Scientist: One tyrosine stands out at this site, on a target helix among leucines, glutamates and lysines. The target is a DUF4276 domain-containing protein from Flavobacteriales, possibly just one domain of it, and the design is a 79-residue minibinder.

Target sequence: MAVIGVECNADRYFFAKLLGNKGLIRKEKNESEVIKGIVQRSKDSFRIGIIDEDKNKRIPADFKEIYKDANSRCFKREEKFQFLFLIGPRQFEHWINSFLIKRNKDVSAFEFESFEEFMQKSKSVTPENDSRFAELIDYVLEEHASFDNHVLKVKLQIEYLLEKKFEFEIKEFVKI

Starting design: SMTLKEAKEEAKALGEEVDAARKAGKASSEHVEKIRKFLERAKGIDDRALRRFVKMQSSLTDAKALFFFKIQVDQLLAQ

The two are predicted to dock like this:
Amino acid sequence: MAVIGVECNADRYFFAKLLGNKGLIRKEKNESEVIKGIVQRSKDSFRIGIIDEDKNKRIPADFKEIYKDANSRCFKREEKFQFLFLIGPRQFEHWINSFLIKRNKDVSAFEFESFEEFMQKSKSVTPENDSRFAELIDYVLEEHASFDNHVLKVKLQIEYLLEKKFEFEIKEFVKI
Amino acid sequence: SMTLKEAKEEAKALGEEVDAARKAGKASSEHVEKIRKFLERAKGIDDRALRRFVKMQSSLTDAKALFFFKIQVDQLLAQ
Repeated sequence: MAVIGVECNADRYFFAKLLGNKGLIRKEKNESEVIKGIVQRSKDSFRIGIIDEDKNKRIPADFKEIYKDANSRCFKREEKFQFLFLIGPRQFEHWINSFLIKRNKDVSAFEFESFEEFMQKSKSVTPENDSRFAELIDYVLEEHASFDNHVLKVKLQIEYLLEKKFEFEIKEFVKI
Repeated sequence: SMTLKEAKEEAKALGEEVDAARKAGKASSEHVEKIRKFLERAKGIDDRALRRFVKMQSSLTDAKALFFFKIQVDQLLAQ
């Protein structure tokens, strides 16, 4: 059962590999459908959504921010165990690029001529079929554990949520 | 040397021990040492999922290693 909703195919590919389980991830049409999939499909179920930061004004009023840093935020629905991650500073591609910057790289290390070209390929139907995209993602997957960073943080936060579900404790979550 | 199957079996057993100790409030530097020694023995095995697991666990502070060990073992075994 897919408990994590994401906006696009690149997100699905990345998070499935990051978490080691394709069955956890479902791609939705857009951020509105990610949110609907959390709040409407099963009103009291445990659910996670991952949407782009530039969609922050779409967050329902009963979701309260429980974590924020320069690249990521996490919201929890009041009285429920439903969570929304916002990845930024704008979109998934910027979130990945921020990681490359922390490693003193840019997309040209993976044969992209520009960030715009990387974004274009990332937004295709099967971005993993572009070997440059696949290699860039593999780099992030291999290196995120090597230092303190936003990709590692979000991975650990999601792992905590998947383990605890309805036993979630804010005091534990904020210490991740 | 340790095989992949043996590493997964040891990870499972150690994960259960660490998780039980953590839930009982008895997790200690002894358990961290067991984790670190296991990871050292397992790091040479040529399996992508295991190598990523070892790298992840090796990068964590002692407190986080204890907290996440069972969780990450379960993910490794669910491959």

How do the two meet?

Colleague: That tyrosine is the target's Tyr160. The binder's fourth helix lies against it and nearby Leu156, Glu159 and Glu163, while the third reaches the target's Glu142 and the loop around Ala145. Every structure here, and every gain, loss or tie, is computed rather than measured.

Scientist: Binder Phe68, in the fourth helix, packs against the target's Leu156, Glu159, Tyr160 and Ile176. What does Phe68Trp do?

Colleague: Predicted affinity is much lower than for the starting design, and the model cannot place the binder reliably. Tryptophan is still aromatic, but its double ring may be too bulky for this spot.

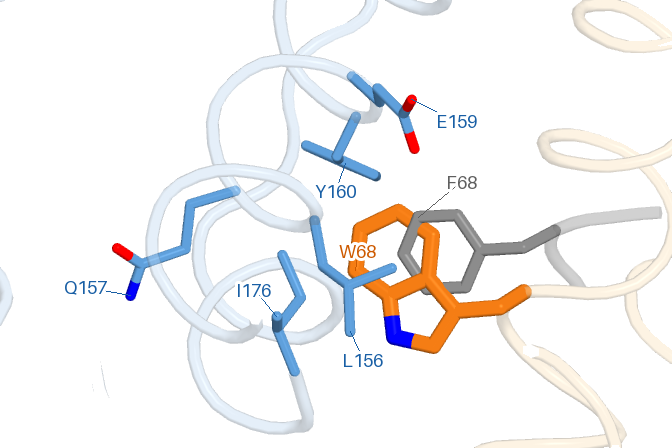
Phe68Trp near target Leu156, Glu159, Tyr160 and Ile176, with the old side chain gray, the new one orange and the target's residues blue. Only one of the repeated predictions is pictured each time, with dashes for its possible hydrogen bonds; a bond that most other predictions lack is treated as absent in the text.

Scientist: And Phe68Pro, replacing the same ring?

Colleague: It scores far below the starting design, again with no dependable pose. Proline removes the broad hydrophobic surface and lacks the backbone hydrogen that a helix uses for hydrogen bonding. Either could matter.

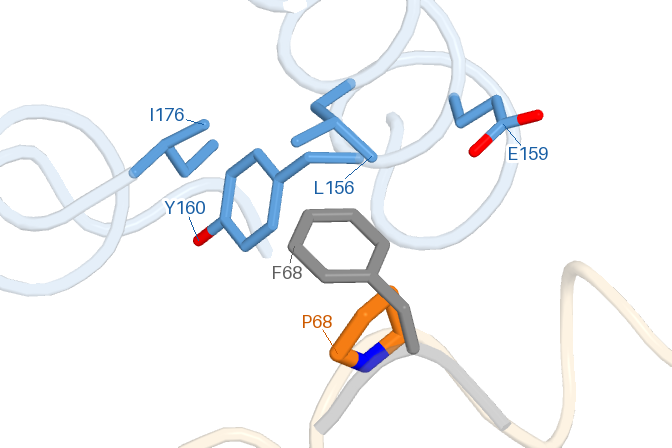
Phe68Pro laid onto the starting design's pose, with target Leu156, Glu159, Tyr160 and Ile176.

Scientist: Binder Gln72, one turn along, packs against and hydrogen-bonds to the target's Glu159. How does Phe68Met+Gln72Met fare?

Colleague: That variant is far less likely to bind, by the model, and its placement is uncertain. Flexible methionine may be a poor substitute for a flat ring, and it cannot replace glutamine's hydrogen bond. With both changed, neither can be singled out.

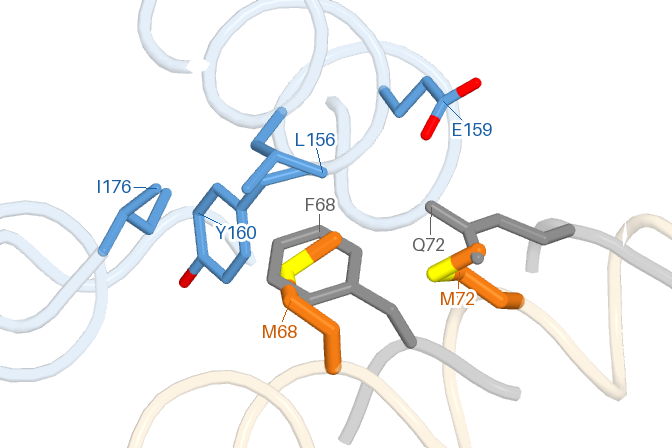
Phe68Met+Gln72Met beside target Leu156, Glu159, Tyr160 and Ile176.

Scientist: Binder Leu60, in a loop, only grazes the target's Leu156, while Ile71 in the fourth helix rests on Glu159 and Glu163. What about Leu60Tyr+Ile71Met?

Colleague: Predicted binding is weaker, so the starting design stays. No trustworthy pose emerges to show why. Tyrosine might crowd the loop, or methionine might fit less snugly than the more rigid isoleucine.

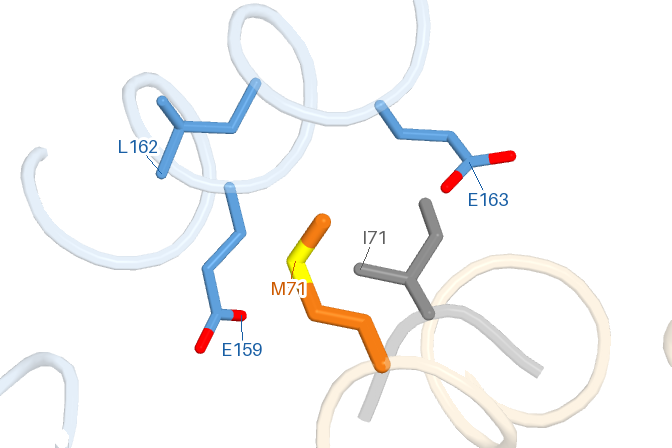
Ile71Met with target Glu159, Leu162 and Glu163.

Scientist: Binder Ser59, at the end of the third helix, hydrogen-bonds to the backbone of the target's Ala145. Ala63, in the fourth, has no stable contact. What comes of Ser59His+Ala63Asp?

Colleague: The pair is expected to enhance affinity greatly, and it becomes the best design so far. His59 packs against the target's Ala145 and Phe147 and hydrogen-bonds to Asp148. A ring with polar nitrogens plausibly suits a loop offering both an aromatic and an acidic side chain. Asp63 stays off the target, but an indirect contribution from it cannot be excluded.

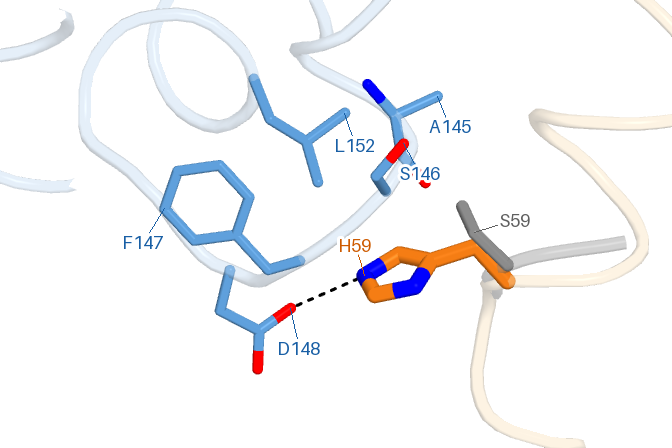
Ser59His with target Ala145, Ser146, Phe147, Asp148 and Leu152.

Scientist: Binder Gln75, late in the fourth helix, lies against the target's Glu159. What happens with Gln75Lys?

Colleague: Predicted affinity is lower than for the best design so far, so glutamine stays. Lys75 does form a salt bridge with Glu159, and His59 trades its packing on target Ala145 for Ser146. The contacts don't clearly explain the loss, though an exposed charge pair may not repay the cost of shedding water.

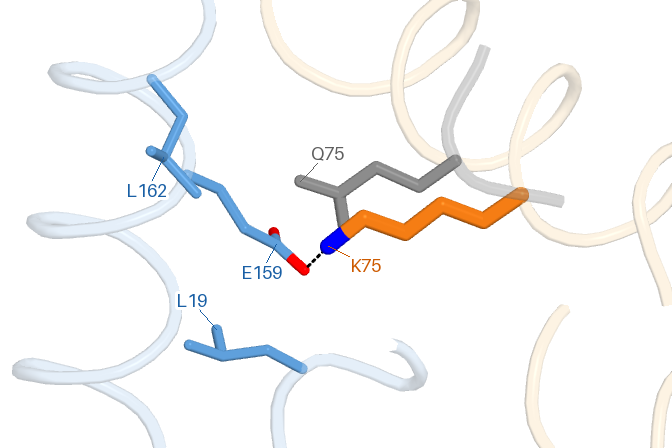
Gln75Lys with target Leu19, Glu159 and Leu162.

Scientist: Binder Phe38 is in the second helix and makes no lasting contact with the target. How does Phe38Leu compare?

Colleague: It scores above the best design so far and is carried forward. Leu38 is also away from the interface, but binder Arg48 gains a salt bridge to target Asp138, and Arg52 gains packing on Glu142. Perhaps the smaller side chain lets the binder's helices settle differently.

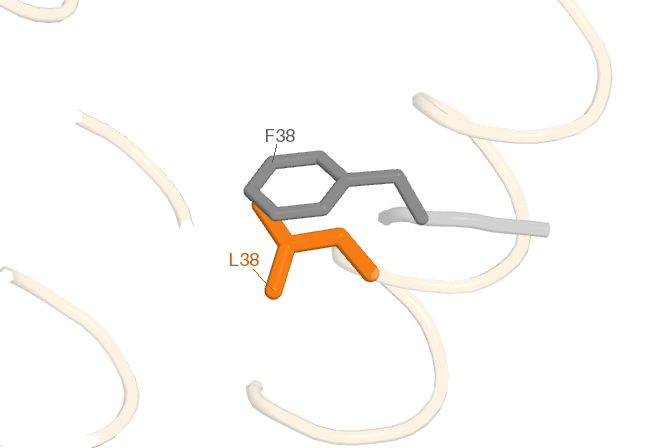
Phe38Leu, with no target residue close enough to draw.

Scientist: Neither Ser58 in the binder's third helix nor Thr61 in the following loop touches the target consistently. What is the result of Ser58Thr+Thr61Asp?

Colleague: Predicted binding is stronger, and both mutations are kept. The new residues make no steady contact either, although binder Lys55 picks up a salt bridge to target Glu142. They may adjust the turn between the two contacting helices, but their effects cannot be separated.

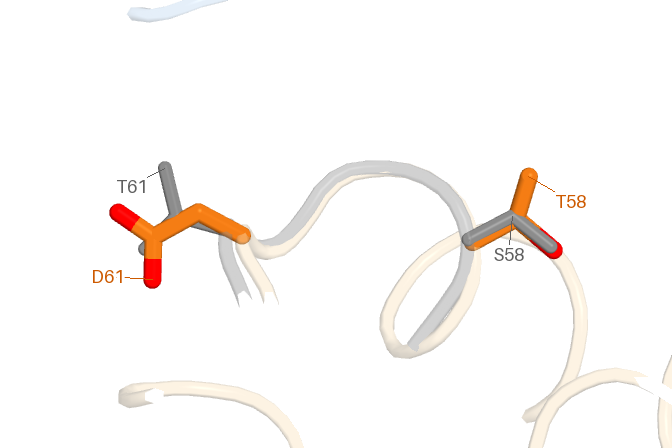
Ser58Thr+Thr61Asp, with no target residue near enough to show.

Scientist: Binder Arg52, in the third helix, now forms salt bridges with the target's Asp138 and Glu142 and packs on Leu141 and Glu142. Phe67, in the fourth, leans on Tyr160 and Lys164. What about Arg52Tyr+Phe67Met?

Colleague: That is expected to reduce affinity sharply, and it is set aside. The binder shifts, leaving Tyr52 against target His144 and Met67 against Glu172. Binder Arg22 and Arg51 also lose their salt bridges, to Glu163 and Glu142 respectively. Removing a positive charge and an aromatic contact together probably loosens both helices.

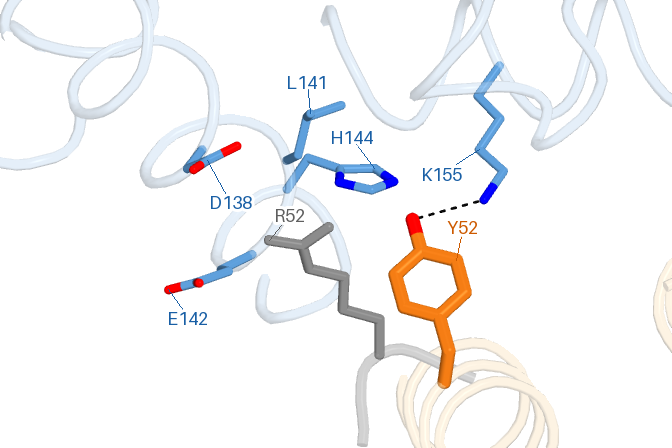
Arg52Tyr with target Asp138, Leu141, Glu142, His144 and Lys155.

Scientist: Lys8 sits in the binder's first helix, without a steady target contact. What does Lys8Leu do?

Colleague: Predicted affinity is essentially unchanged, and lysine stays. Leu8 doesn't engage the target either, which probably explains the tie. Binder Arg22 comes near the like-charged target Lys164, at no evident cost.

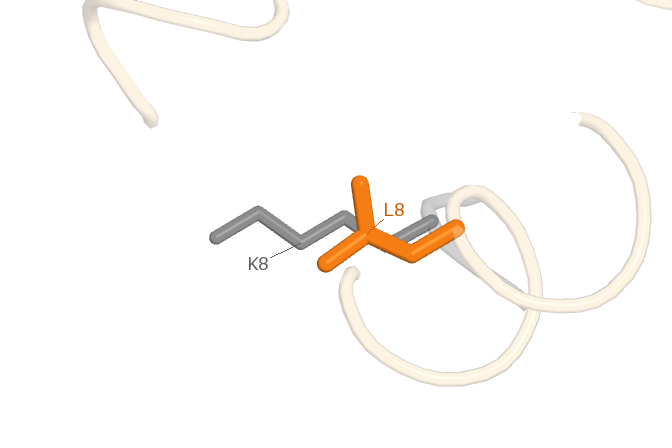
Lys8Leu, with no target residue within drawing range.

Scientist: Gln57, in the binder's third helix, also has no regular partner on the target. And Gln57Met?

Colleague: The variant is more likely to bind, by the model, and becomes the best design so far. Met57 makes no stable contact itself, but binder Met56 now reaches target Leu156 and His59 reaches Ser146. Binder Arg48 switches its salt bridge from Asp138 to Glu142, while Arg51 and Lys55 lose links to that glutamate. A more hydrophobic residue may help seat this helix from within the binder.

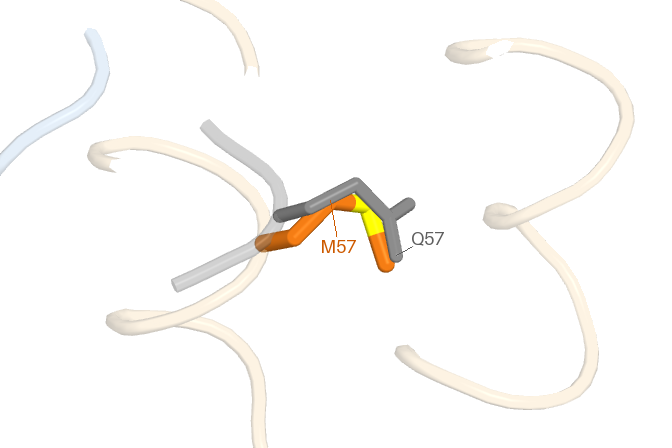
Gln57Met, with no target residue close enough to appear.

Scientist: In that same helix, Arg48 packs and pairs with the target's Glu142, and Met56 nestles among Ala145, Leu152, Lys155 and Leu156. How does Arg48Pro+Met56Phe do?

Colleague: Predicted binding is much weaker, so neither is kept. Pro48 loses touch with the target, while Phe56 keeps methionine's neighbours. Binder His59 loses packing on target Ser146 and Asp148, and Lys64 loses its hydrogen bond to the Lys175 backbone. The missing charge could be responsible, as could a rigid ring propping the interface open.

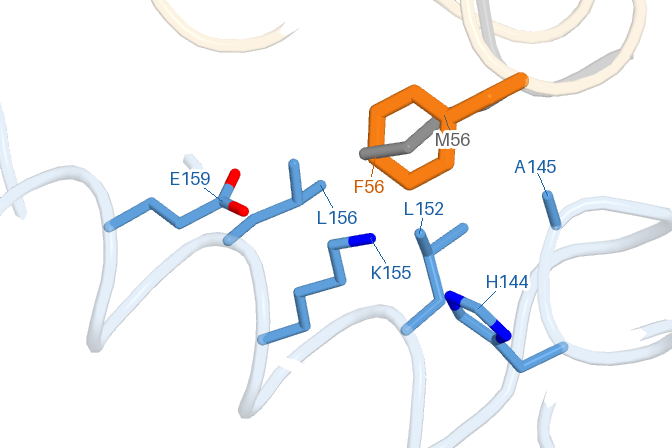
Met56Phe with target Ala145, Leu152, Lys155 and Leu156.

Scientist: Binder His59 now lies along the target's Ser146, Phe147 and Asp148, hydrogen-bonding to the aspartate, and Arg48 still pairs with Glu142. What about Arg48Trp+His59Phe?

Colleague: It scores below the best design so far and is dropped. Phe59 packs more widely, adding target Ala145 and Leu152, but cannot hydrogen-bond to Asp148. Trp48 offers Glu142 a hydrogen bond instead of a charge, and binder Arg52 loses its salt bridge there too. The extra packing seems not to make up for the lost polar interactions, though either mutation could be the cause.

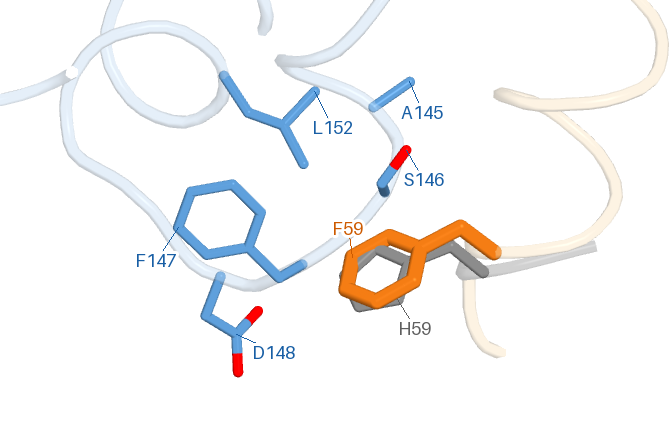
His59Phe with target Ala145, Ser146, Phe147, Asp148 and Leu152.

Scientist: Binder Arg52 packs on the target's Leu141 and Glu142, with a hydrogen bond to the former's backbone and a salt bridge to the latter. Phe67 covers Tyr160, Glu163 and Lys164. What does Arg52Asn+Phe67Leu give?

Colleague: Predicted affinity is far lower, and the original residues remain. Short, neutral Asn52 scarcely reaches Glu142, and Leu67 retains only Tyr160. Reach and charge probably matter at one position and ring area at the other, but neither has been changed alone.

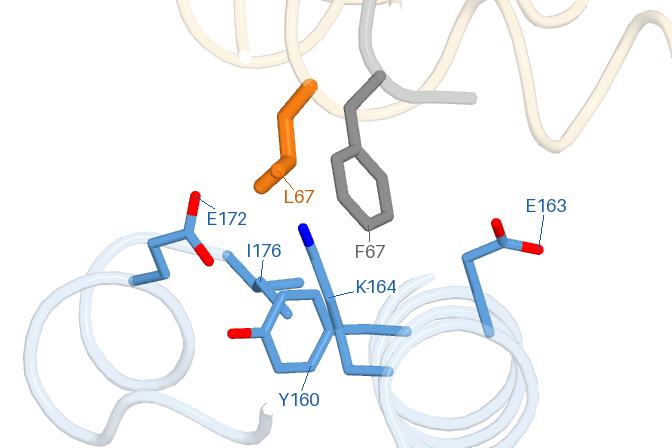
Phe67Leu with target Tyr160, Glu163, Lys164, Glu172 and Ile176.

Scientist: Asp19, in the binder's first helix, sits close to the target's Glu163, another negative charge. What is the effect of Asp19Tyr?

Colleague: Predicted binding is about the same, so aspartate is retained. Tyr19 just brushes Glu163, and binder Arg22 and Lys23 lose their salt bridges to it. Relief from repulsion may be cancelled by those losses.

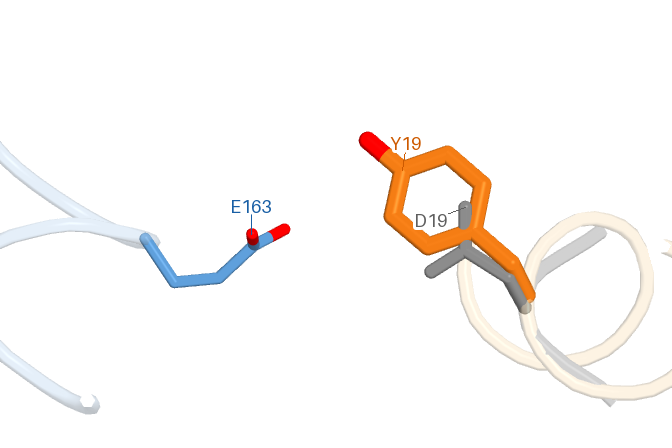
Asp19Tyr beside target Glu163.

Scientist: Binder Arg48 has its packing and salt bridge with the target's Glu142, and Phe68 rests on Leu156, Glu159 and Tyr160. How does Arg48Phe+Phe68Ile fare?

Colleague: By the model it is much less likely to bind, and no reliable pose is found. Branched isoleucine may not fill the ring's place, consistent with the other replacements at position 68, but losing arginine's charge could contribute too.

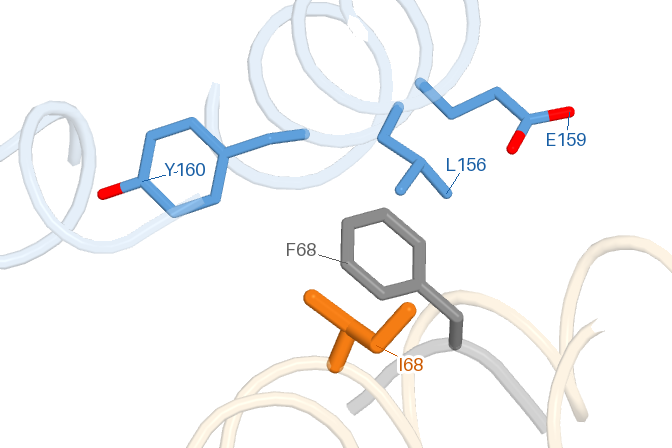
Phe68Ile with target Leu156, Glu159 and Tyr160.

Scientist: Which design comes out best overall?

Colleague: The one carrying Phe38Leu+Gln57Met+Ser58Thr+Ser59His+Thr61Asp+Ala63Asp. Its predicted affinity is far higher than the starting design's, and its interface is modelled with confidence.

Final design: SMTLKEAKEEAKALGEEVDAARKAGKASSEHVEKIRKLLERAKGIDDRALRRFVKMMTHLDDDKALFFFKIQVDQLLAQ

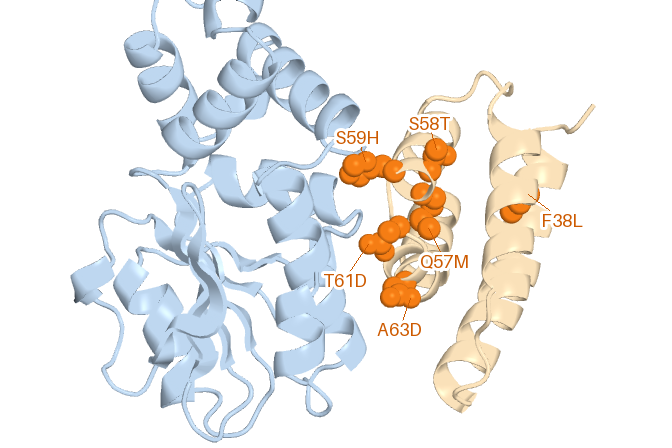
The whole final complex, with the target pale blue, the binder pale orange and side chains that differ from the start as orange spheres.

Scientist: So what does this target want from a binder?

Colleague: The predictions favor a hydrophobic centre with polar edges. The clearest preference is binder Phe68 against the target's Leu156, Glu159 and Tyr160. Beside it, they favor Phe67 on Tyr160, Ile71 on Glu159 and Glu163, and flexible Met56 on Leu152 and Leu156. At the edges, they favor long, positive Arg48 and Arg52 facing target Glu142, a hydrogen-bonding ring such as His59 at the Asp148 loop, and neutral Gln72 and Gln75 by Glu159. Apart from positions 68 and 75, these preferences rest on paired mutations and are less certain.

Binder positions off the interface, such as 38 and 57, can also raise predicted affinity, probably by adjusting how the helices sit. The predictions argue against enlarging or removing the ring at 68, giving up the arginines, or assuming that an added salt bridge or broader packing must help.